# Fitting an antibody to a helical face of MTERF1

The site on the Arabidopsis chloroplast transcription termination factor MTEF1 (MTERF1) posed a mixed chemical problem. Its helices presented serines and threonines, a few leucines, and charged glutamates and arginines. A binder had to cover the nonpolar parts while offering partners to the polar groups it took out of water. Because the structures were modeled, read every binding effect as a prediction, not a measurement.

Target: AGETSDTGILFREKLIYLQDLNVDPHKALRVNPSLRSAPISSVVSVETLLSSTGLSRPAVGRILDMFPDLLTSDPESEILPVLRFLSNEISISEQDIPKSISRCPRLLISSVDYQLRPALTFLKTLGFVGRDTITSRNTVLLVSNVERTLIPKIEYLEEGLGFTREEVAKMVVRSPALLTYSVDNNLVPKVEFFIEEMRGDVKELKRFPQYFSFSLERKIKPRHRLLKEHGILMPLSEMLKVSDGQFNHWLLELRLRSAERR

Starting antibody Fv: VH: QVQLVESGGGVVRPGRSLRLSCAASGFTFDNYGINWVRQAPGKGLEWVAIISWDGSNKYYRDSVKGRFTISRDDSKNTLYLQMNSLRTEDTAVYYCAKHPYIWSGYRTFGMDVWGLGTTVTVSS VL: DIVMTQSPLSLSVTPGEPASISCRSSQSLLYSNGYNWLDWYLQKPGHSPQLLIYWGSYRASGVPDRFSGSGSGTEYTLKISRVEAEDVGVYYCMQALQTPFTFGQGTKLEIK

Backbone model:
Amino acid sequence: AGETSDTGILFREKLIYLQDLNVDPHKALRVNPSLRSAPISSVVSVETLLSSTGLSRPAVGRILDMFPDLLTSDPESEILPVLRFLSNEISISEQDIPKSISRCPRLLISSVDYQLRPALTFLKTLGFVGRDTITSRNTVLLVSNVERTLIPKIEYLEEGLGFTREEVAKMVVRSPALLTYSVDNNLVPKVEFFIEEMRGDVKELKRFPQYFSFSLERKIKPRHRLLKEHGILMPLSEMLKVSDGQFNHWLLELRLRSAERR
Amino acid sequence: QVQLVESGGGVVRPGRSLRLSCAASGFTFDNYGINWVRQAPGKGLEWVAIISWDGSNKYYRDSVKGRFTISRDDSKNTLYLQMNSLRTEDTAVYYCAKHPYIWSGYRTFGMDVWGLGTTVTVSS
Amino acid sequence: DIVMTQSPLSLSVTPGEPASISCRSSQSLLYSNGYNWLDWYLQKPGHSPQLLIYWGSYRASGVPDRFSGSGSGTEYTLKISRVEAEDVGVYYCMQALQTPFTFGQGTKLEIK
């Protein structure tokens, strides 16, 4: 025997259920056509498993709206293994599991064997162990493909900046967000501007990897231009860590002091 | 299909021991946490203990702490309750019960499958 | 321990008429995720308990829609819209929020 498709009244009940969860039924059916024939009891079982982790009903609805394929997932074979991985292999506490899922819902549609565990294993080789291990706050790194995403970013930092693997590993462990930036659209343009326009020393990028978190067009370039216009040299951390208001205030003070000396 | 079957009950004197077993079939046993619940003759239901799906968390009602031990053998699909230092107030029908999904070690909800129970009588 | 108090403890109902059973907890069963951790069970004469309702209002698989649960916090109600002969037995609420999990005293439902 196979599953019987829902038709008529049962299908309408399923749509009402989705609306009550704040899942857009039209989007869900478009993304996941199998939902049309899925029994409502199967869909409710997905909510039940997710809520049992401590997720609120609104959070469950947001996740299912974001990833409608979950609505027809088998909780035991497709979702539970992810929860077990987070609990046993990442050692995320029971109370932090829902936070981790809320921060990175893509975990729930990721293969433990083909995605999550390989990513964890690779991150451990970089030094994400012990005190620096993956936590509920940075599980987003686990949904990145090792070969297509993580390795190319490491290799760019090694080859593009001339750092050793050990140096790069220490940088990314200290600043894990480095592994989330695009090589072509973030790292390369910012390194090129730093070297070519700012005439910077790459050793400063090792000390201040947060440089890559600032907007090239909205913050780095404008502040560099103002400093250059006034002949001021400033370390990256002093240049970038302050708000626009603090930066402009300091620059005005410096300009006023220069005018007084003259 | 999905079944839990208790065994190991009997008549014993106070201070003695019994080991109850709960044999599971029809589902993937190591995905679920399991409870023991008891019912004294003519009385209501009383929760006794829970063990998490991986066996790492075990919780007991206060009146049995230190005397009862819950355990599981996933290779045999079997839950156990080792009952030591039995008292007359432990006389009851003992049920094992699972809930539909568990990843959490100490929370339970919706015990959806119950065994038929096994009777433990502790008398002098 | 969370104390669960049911009322009434005994209920006699004419077939086809509604029934209502109350359950009160000594502290809120509302968990931080917004769910109420309260189950309802029916134990028919000579049988093991069976789950009717979980999380205060969710019907278990296979339970007829004449059974409904409501309530939040410390007050919960099980309603049977039209009582049938097969509904005879003892109804228990149970809190599942924290160990030790605790049951109400039970409510015996009989047919007049």

Numbering ran sequentially along each chain, with no antibody scheme. Antibody residues are marked heavy or light.

At the start, heavy CDR1 and CDR2 lay against target Glu76, Leu80, Arg84 and Asn88, while heavy CDR3 reached target Leu49, Leu83, Glu94 and Ile97. Light-chain tyrosines hydrogen-bonded to target Glu47, Thr48, Ser51 and Arg57. Each step was compared with the baseline, the best design up to that point.

## Step 1: heavy K98R/R107K

Heavy K98R/R107K left predicted binding essentially unchanged and was not kept. Heavy Arg107 had formed a salt bridge with target Glu94, whereas lysine, despite the same charge, made no steady contact. Heavy position 98 stayed off the target, and heavy Asn31 lost its hydrogen bond to target Glu76. Neither lost interaction appeared essential.

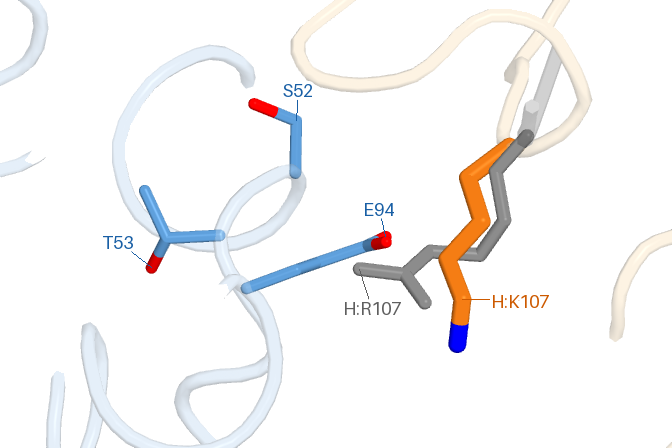
Heavy R107K beside target Ser52, Thr53 and Glu94, with the old side chain gray, the new one orange and the target blue. Dashes in these pictures mark polar contacts in a single prediction; the text counts only contacts that most of the models share.

## Step 2: heavy K98R, light R59K

With heavy K98R and light R59K, predicted binding was again about the same, and the baseline stood. Both replacements conserved charge at positions without steady target contact. Light Asn33 merely shifted from target Gly54 to Ser56.

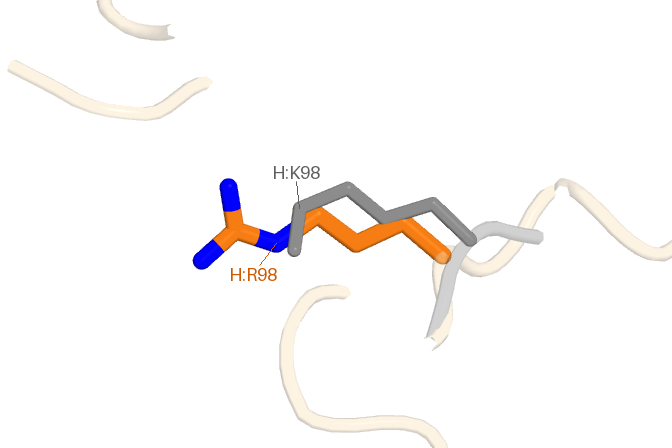
Heavy K98R, with no target residue near enough to draw.

## Step 3: heavy G33D/K98R, light W37Y

Heavy G33D/K98R with light W37Y was predicted to bind far worse and was discarded. Of the old residues, only light Trp37 had even brushed the target, at Ser52, and the variant could not be placed reliably. Replacing a heavy CDR1 glycine with a charged side chain may have disturbed that loop, though this was not tested alone.

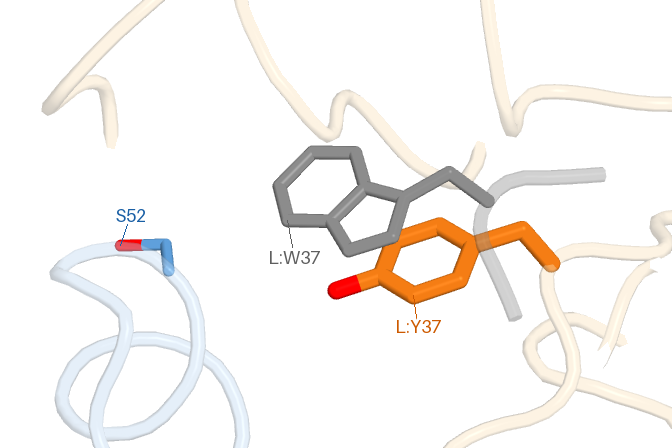
Light W37Y beside target Ser52.

## Step 4: heavy I50Y/K98R, light W37Y

Heavy I50Y/K98R with light W37Y slightly improved predicted binding and became the baseline. None of the new side chains held a target contact. The heavy Arg107 salt bridge disappeared, as did heavy Trp53's contact with target Asn88 and light Asn33's bond to the target Ser51 backbone, so the contacts did not explain the gain. Since two replacements were shared with step 3, heavy G33D became the likeliest cause of that earlier loss.

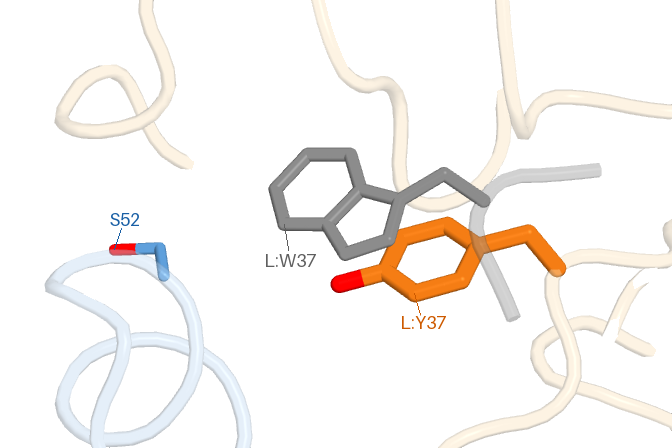
Light W37Y, shown with target Ser52.

## Step 5: heavy Y50I/S56Y

After heavy Y50I/S56Y, predicted binding was slightly reduced, so the baseline stayed. Neither heavy CDR2 position engaged the target before or after, leaving the small loss unexplained.

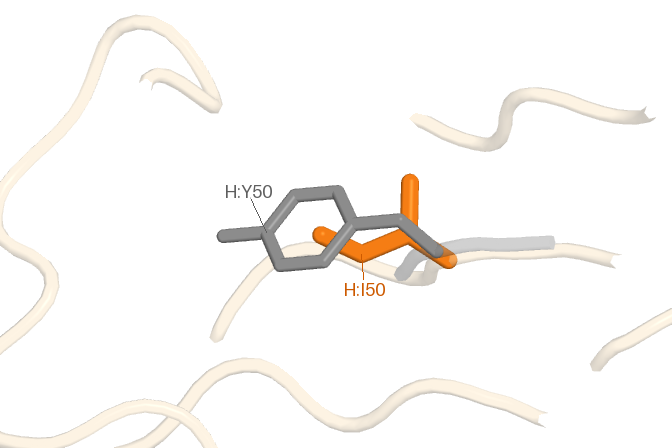
Heavy Y50I, with no target residue in drawing range.

## Step 6: heavy Y50I/Y106R/R107Y

Heavy Y50I/Y106R/R107Y greatly reduced predicted binding and was dropped. None of these positions had a steady contact in the baseline, and the variant had no dependable bound arrangement. Heavy Y50I had accompanied only a small loss in step 5, which cast suspicion on the swapped pair. It may have reshaped heavy CDR3, which also carried Trp103 and Phe109.

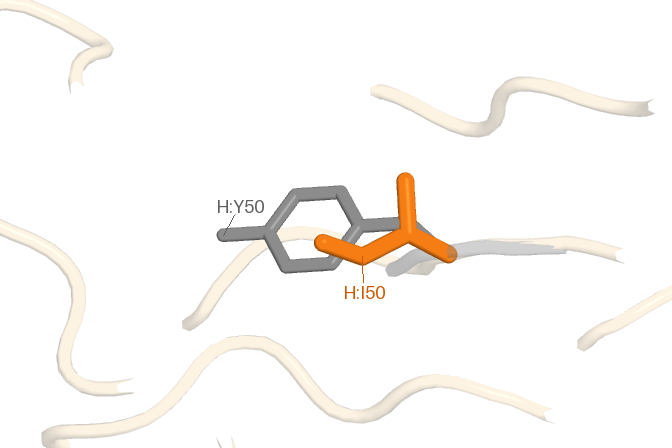
Heavy Y50I, with the old binder overlaid on the new pose and no target residue close enough to show.

## Step 7: heavy Y50I, light A96H/T99Y

Combining heavy Y50I with light A96H/T99Y gave a design predicted to bind slightly worse, and it was not retained. The larger light CDR3 side chains found no lasting contact, just like their predecessors, and neither did heavy Ile50. Nothing at the interface accounted for the dip.

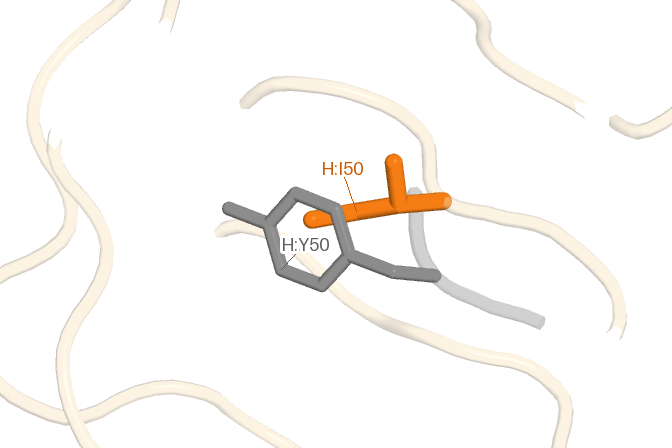
Heavy Y50I, too far from the target for any of its residues to appear.

## Step 8: heavy N31H/Y50I

With heavy N31H/Y50I, predicted binding was sharply reduced, and the baseline held. Heavy Asn31 had rested against target Leu80 and hydrogen-bonded to Arg84, its compact amide suiting a spot where nonpolar and charged groups met. A bulkier histidine ring plausibly could not do both jobs, but the new placement was too uncertain to confirm this, and the replacement was not isolated.

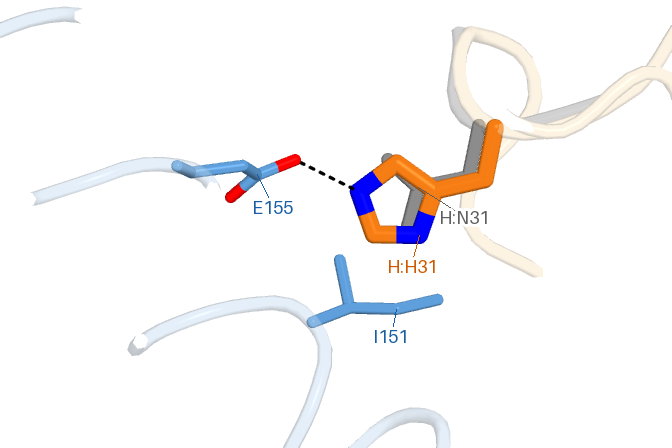
Heavy N31H with target Ile151 and Glu155, the old binder overlaid on the new pose.

## Step 9: heavy Y50I, light G56A/A60F

Heavy Y50I with light G56A/A60F was predicted to bind slightly better. All three were carried forward, restoring the original heavy Ile50. None contacted the target steadily, before or after. Alanine restricts the backbone more than glycine and might have steadied light CDR2 between the contacting Trp55 and Tyr58, but no single replacement could be credited.

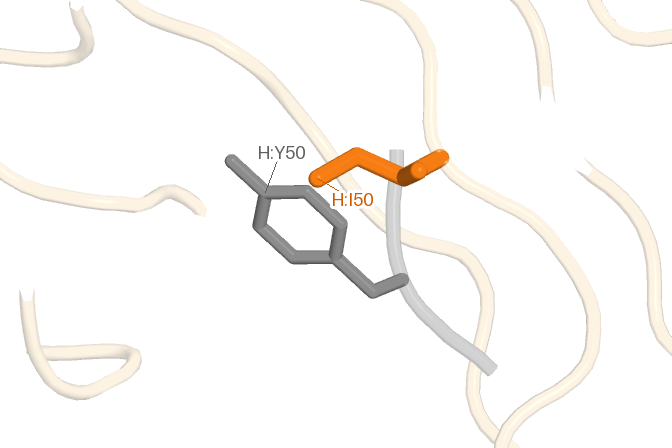
Heavy Y50I, without any target residue close enough to include.

## Step 10: heavy W53A, light Y35Q/Y54S

Heavy W53A with light Y35Q/Y54S reduced predicted binding severely and was rejected. Heavy Trp53 had lain against target Arg84. Light Tyr35 had hydrogen-bonded to target Glu47 and Ser51 while touching Arg57, and light Tyr54, a framework residue, had bonded to target Thr48.

No trustworthy complex emerged for the variant. Glutamine and serine can form hydrogen bonds, but they lack tyrosine's reach and flat surface. Removing three rings together probably stripped support from both chains.

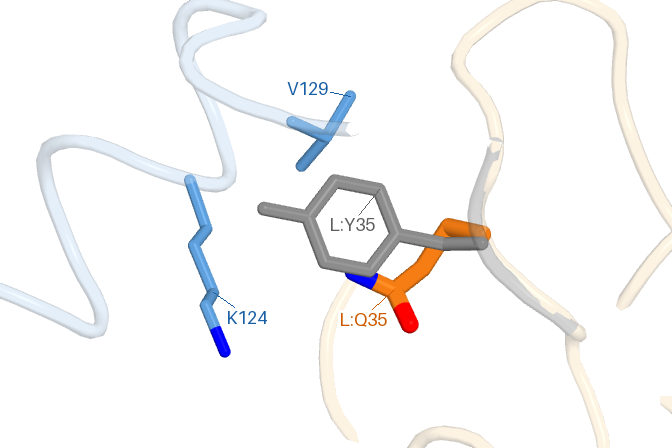
Light Y35Q with target Lys124 and Val129, the old binder superimposed on the new pose.

## Step 11: heavy S56R/R98K/G110A/M111F/V113I

Heavy S56R/R98K/G110A/M111F/V113I improved predicted binding and became the baseline, with the original heavy Lys98 restored. None of the five positions had a steady target contact in either form. Elsewhere, heavy Ser104 gained a hydrogen bond to target Glu94, while light Asn33 lost a backbone bond to target Arg57 and light Tyr35 lost its packing against target Glu47. Four replacements lay around the base of heavy CDR3, so the set may have positioned that loop more favorably.

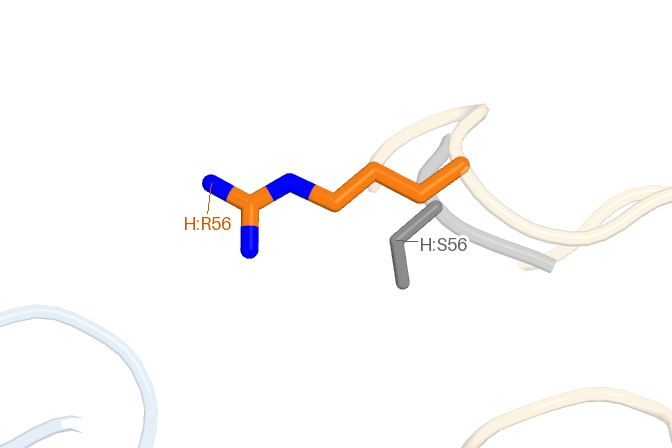
Heavy S56R, with no target residue near enough to draw.

## Step 12: heavy G33Y/R56S/K98R

The heavy G33Y/R56S/K98R variant was predicted to bind worse and was set aside. The replaced positions remained out of contact, but the interface shifted. Heavy Asn31 gained packing against target Glu76, and heavy Trp103 against target Leu80. Meanwhile, heavy Phe109 lost packing against target Ser52, and light Tyr54 against target Thr48. Together with step 3, this suggested little tolerance for a large side chain or even aspartate at heavy position 33, although the two reversions could also have contributed.

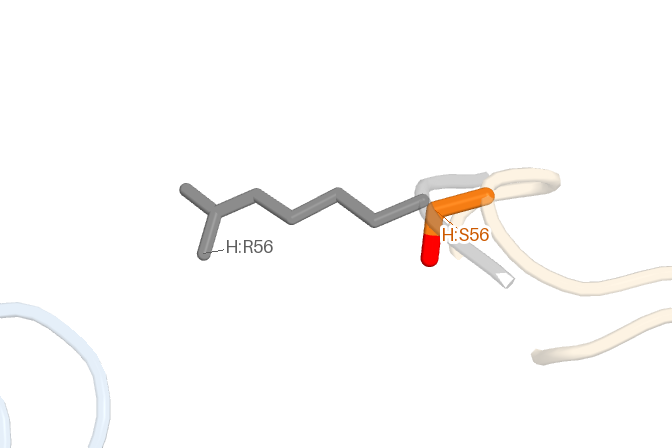
Heavy R56S, with no target residue in drawing range.

## Step 13: heavy G55S/W103F

Heavy G55S/W103F reduced predicted binding, leaving the baseline in place. Heavy Trp103 had packed against target Thr53 and Leu83 while hydrogen-bonding to Ser52. Phenylalanine kept that packing and touched target Glu94, but lost the bond, consistent with its lack of an indole NH. Heavy position 55 stayed off the target, and a new bond from heavy Arg56 to target Ser87 apparently did not compensate.

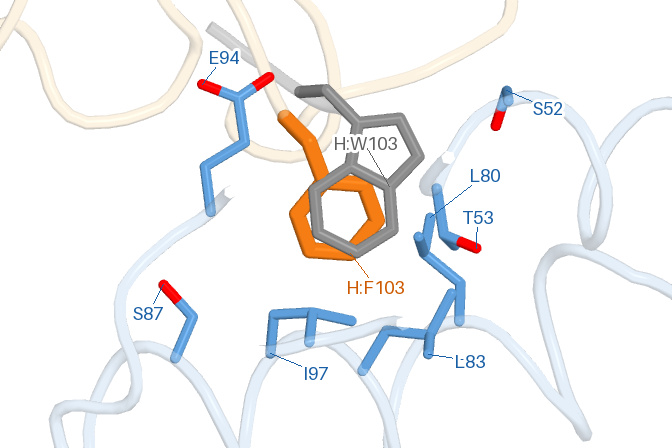
Heavy W103F among target Ser52, Thr53, Leu80, Leu83, Ser87, Glu94 and Ile97.

## Step 14: heavy D54N/Y101W/W103F

With heavy D54N/Y101W/W103F, predicted binding was probably reduced, and the set was not adopted. Heavy Tyr101 had only grazed target Leu49 and Ser52, whereas tryptophan packed against both, plus Thr53, Leu80 and Leu83. Heavy Phe103 kept target Leu83 but traded Ser52 and Thr53 for Ser87, Glu94 and Ile97. Heavy Ser104 lost a hydrogen bond to target Glu94, and heavy position 54 made no contact either way. The extra nonpolar contact seemed not to repay the lost hydrogen bonds.

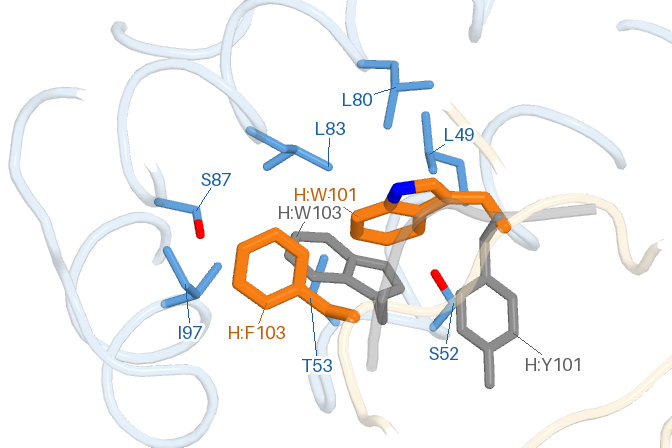
Heavy Y101W/W103F among target Leu49, Ser52, Thr53, Leu80, Leu83, Ser87 and Ile97.

## Heavy S56R/G110A/M111F/V113I, light W37Y/G56A/A60F

The best design came from step 11 and carried these seven replacements. It was predicted to bind far better than the start, with moderate confidence in the modeled interface. None of the seven held a steady target contact, so their benefit was presumably indirect.

Final Fv: VH: QVQLVESGGGVVRPGRSLRLSCAASGFTFDNYGINWVRQAPGKGLEWVAIISWDGRNKYYRDSVKGRFTISRDDSKNTLYLQMNSLRTEDTAVYYCAKHPYIWSGYRTFAFDIWGLGTTVTVSS VL: DIVMTQSPLSLSVTPGEPASISCRSSQSLLYSNGYNYLDWYLQKPGHSPQLLIYWASYRFSGVPDRFSGSGSGTEYTLKISRVEAEDVGVYYCMQALQTPFTFGQGTKLEIK

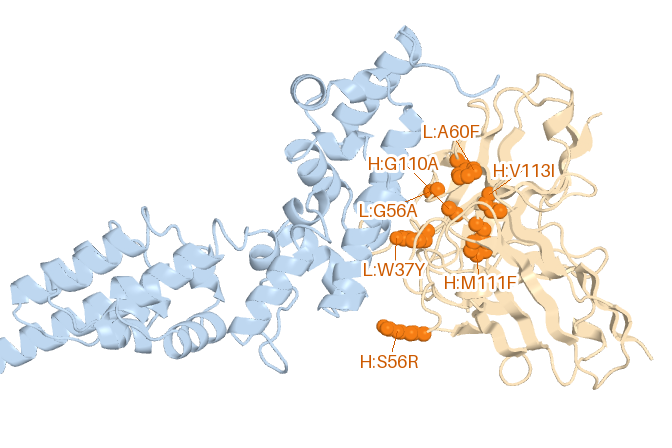
The whole final complex, with the target pale blue, the binder pale orange and side chains that differ from the start as orange spheres.

## What this target wanted from a binder

The predictions favored aromatic side chains that could also form hydrogen bonds. Light Tyr35, Tyr54 and Tyr58 served target Glu47, Thr48, Ser51 and Arg57, while heavy Trp103 spanned target Ser52, Thr53 and Leu83, and heavy Tyr32 met target Glu76. Broad rings supplied further packing, with light Trp55 and heavy Phe109 over target Thr48 and Ser52, and heavy Trp53 against target Arg84 and Asn88. Small polar residues completed the interface: heavy Asn31 for target Arg84, and heavy Ser104 for target Glu94.

The predictions disfavored sets that replaced heavy Gly33 or Asn31, swapped heavy Tyr106 and Arg107, put phenylalanine at heavy position 103, or removed several contacting rings, though none of these changes was tested as a single replacement. They favored keeping the main contacting residues and adjusting the positions that supported their loops.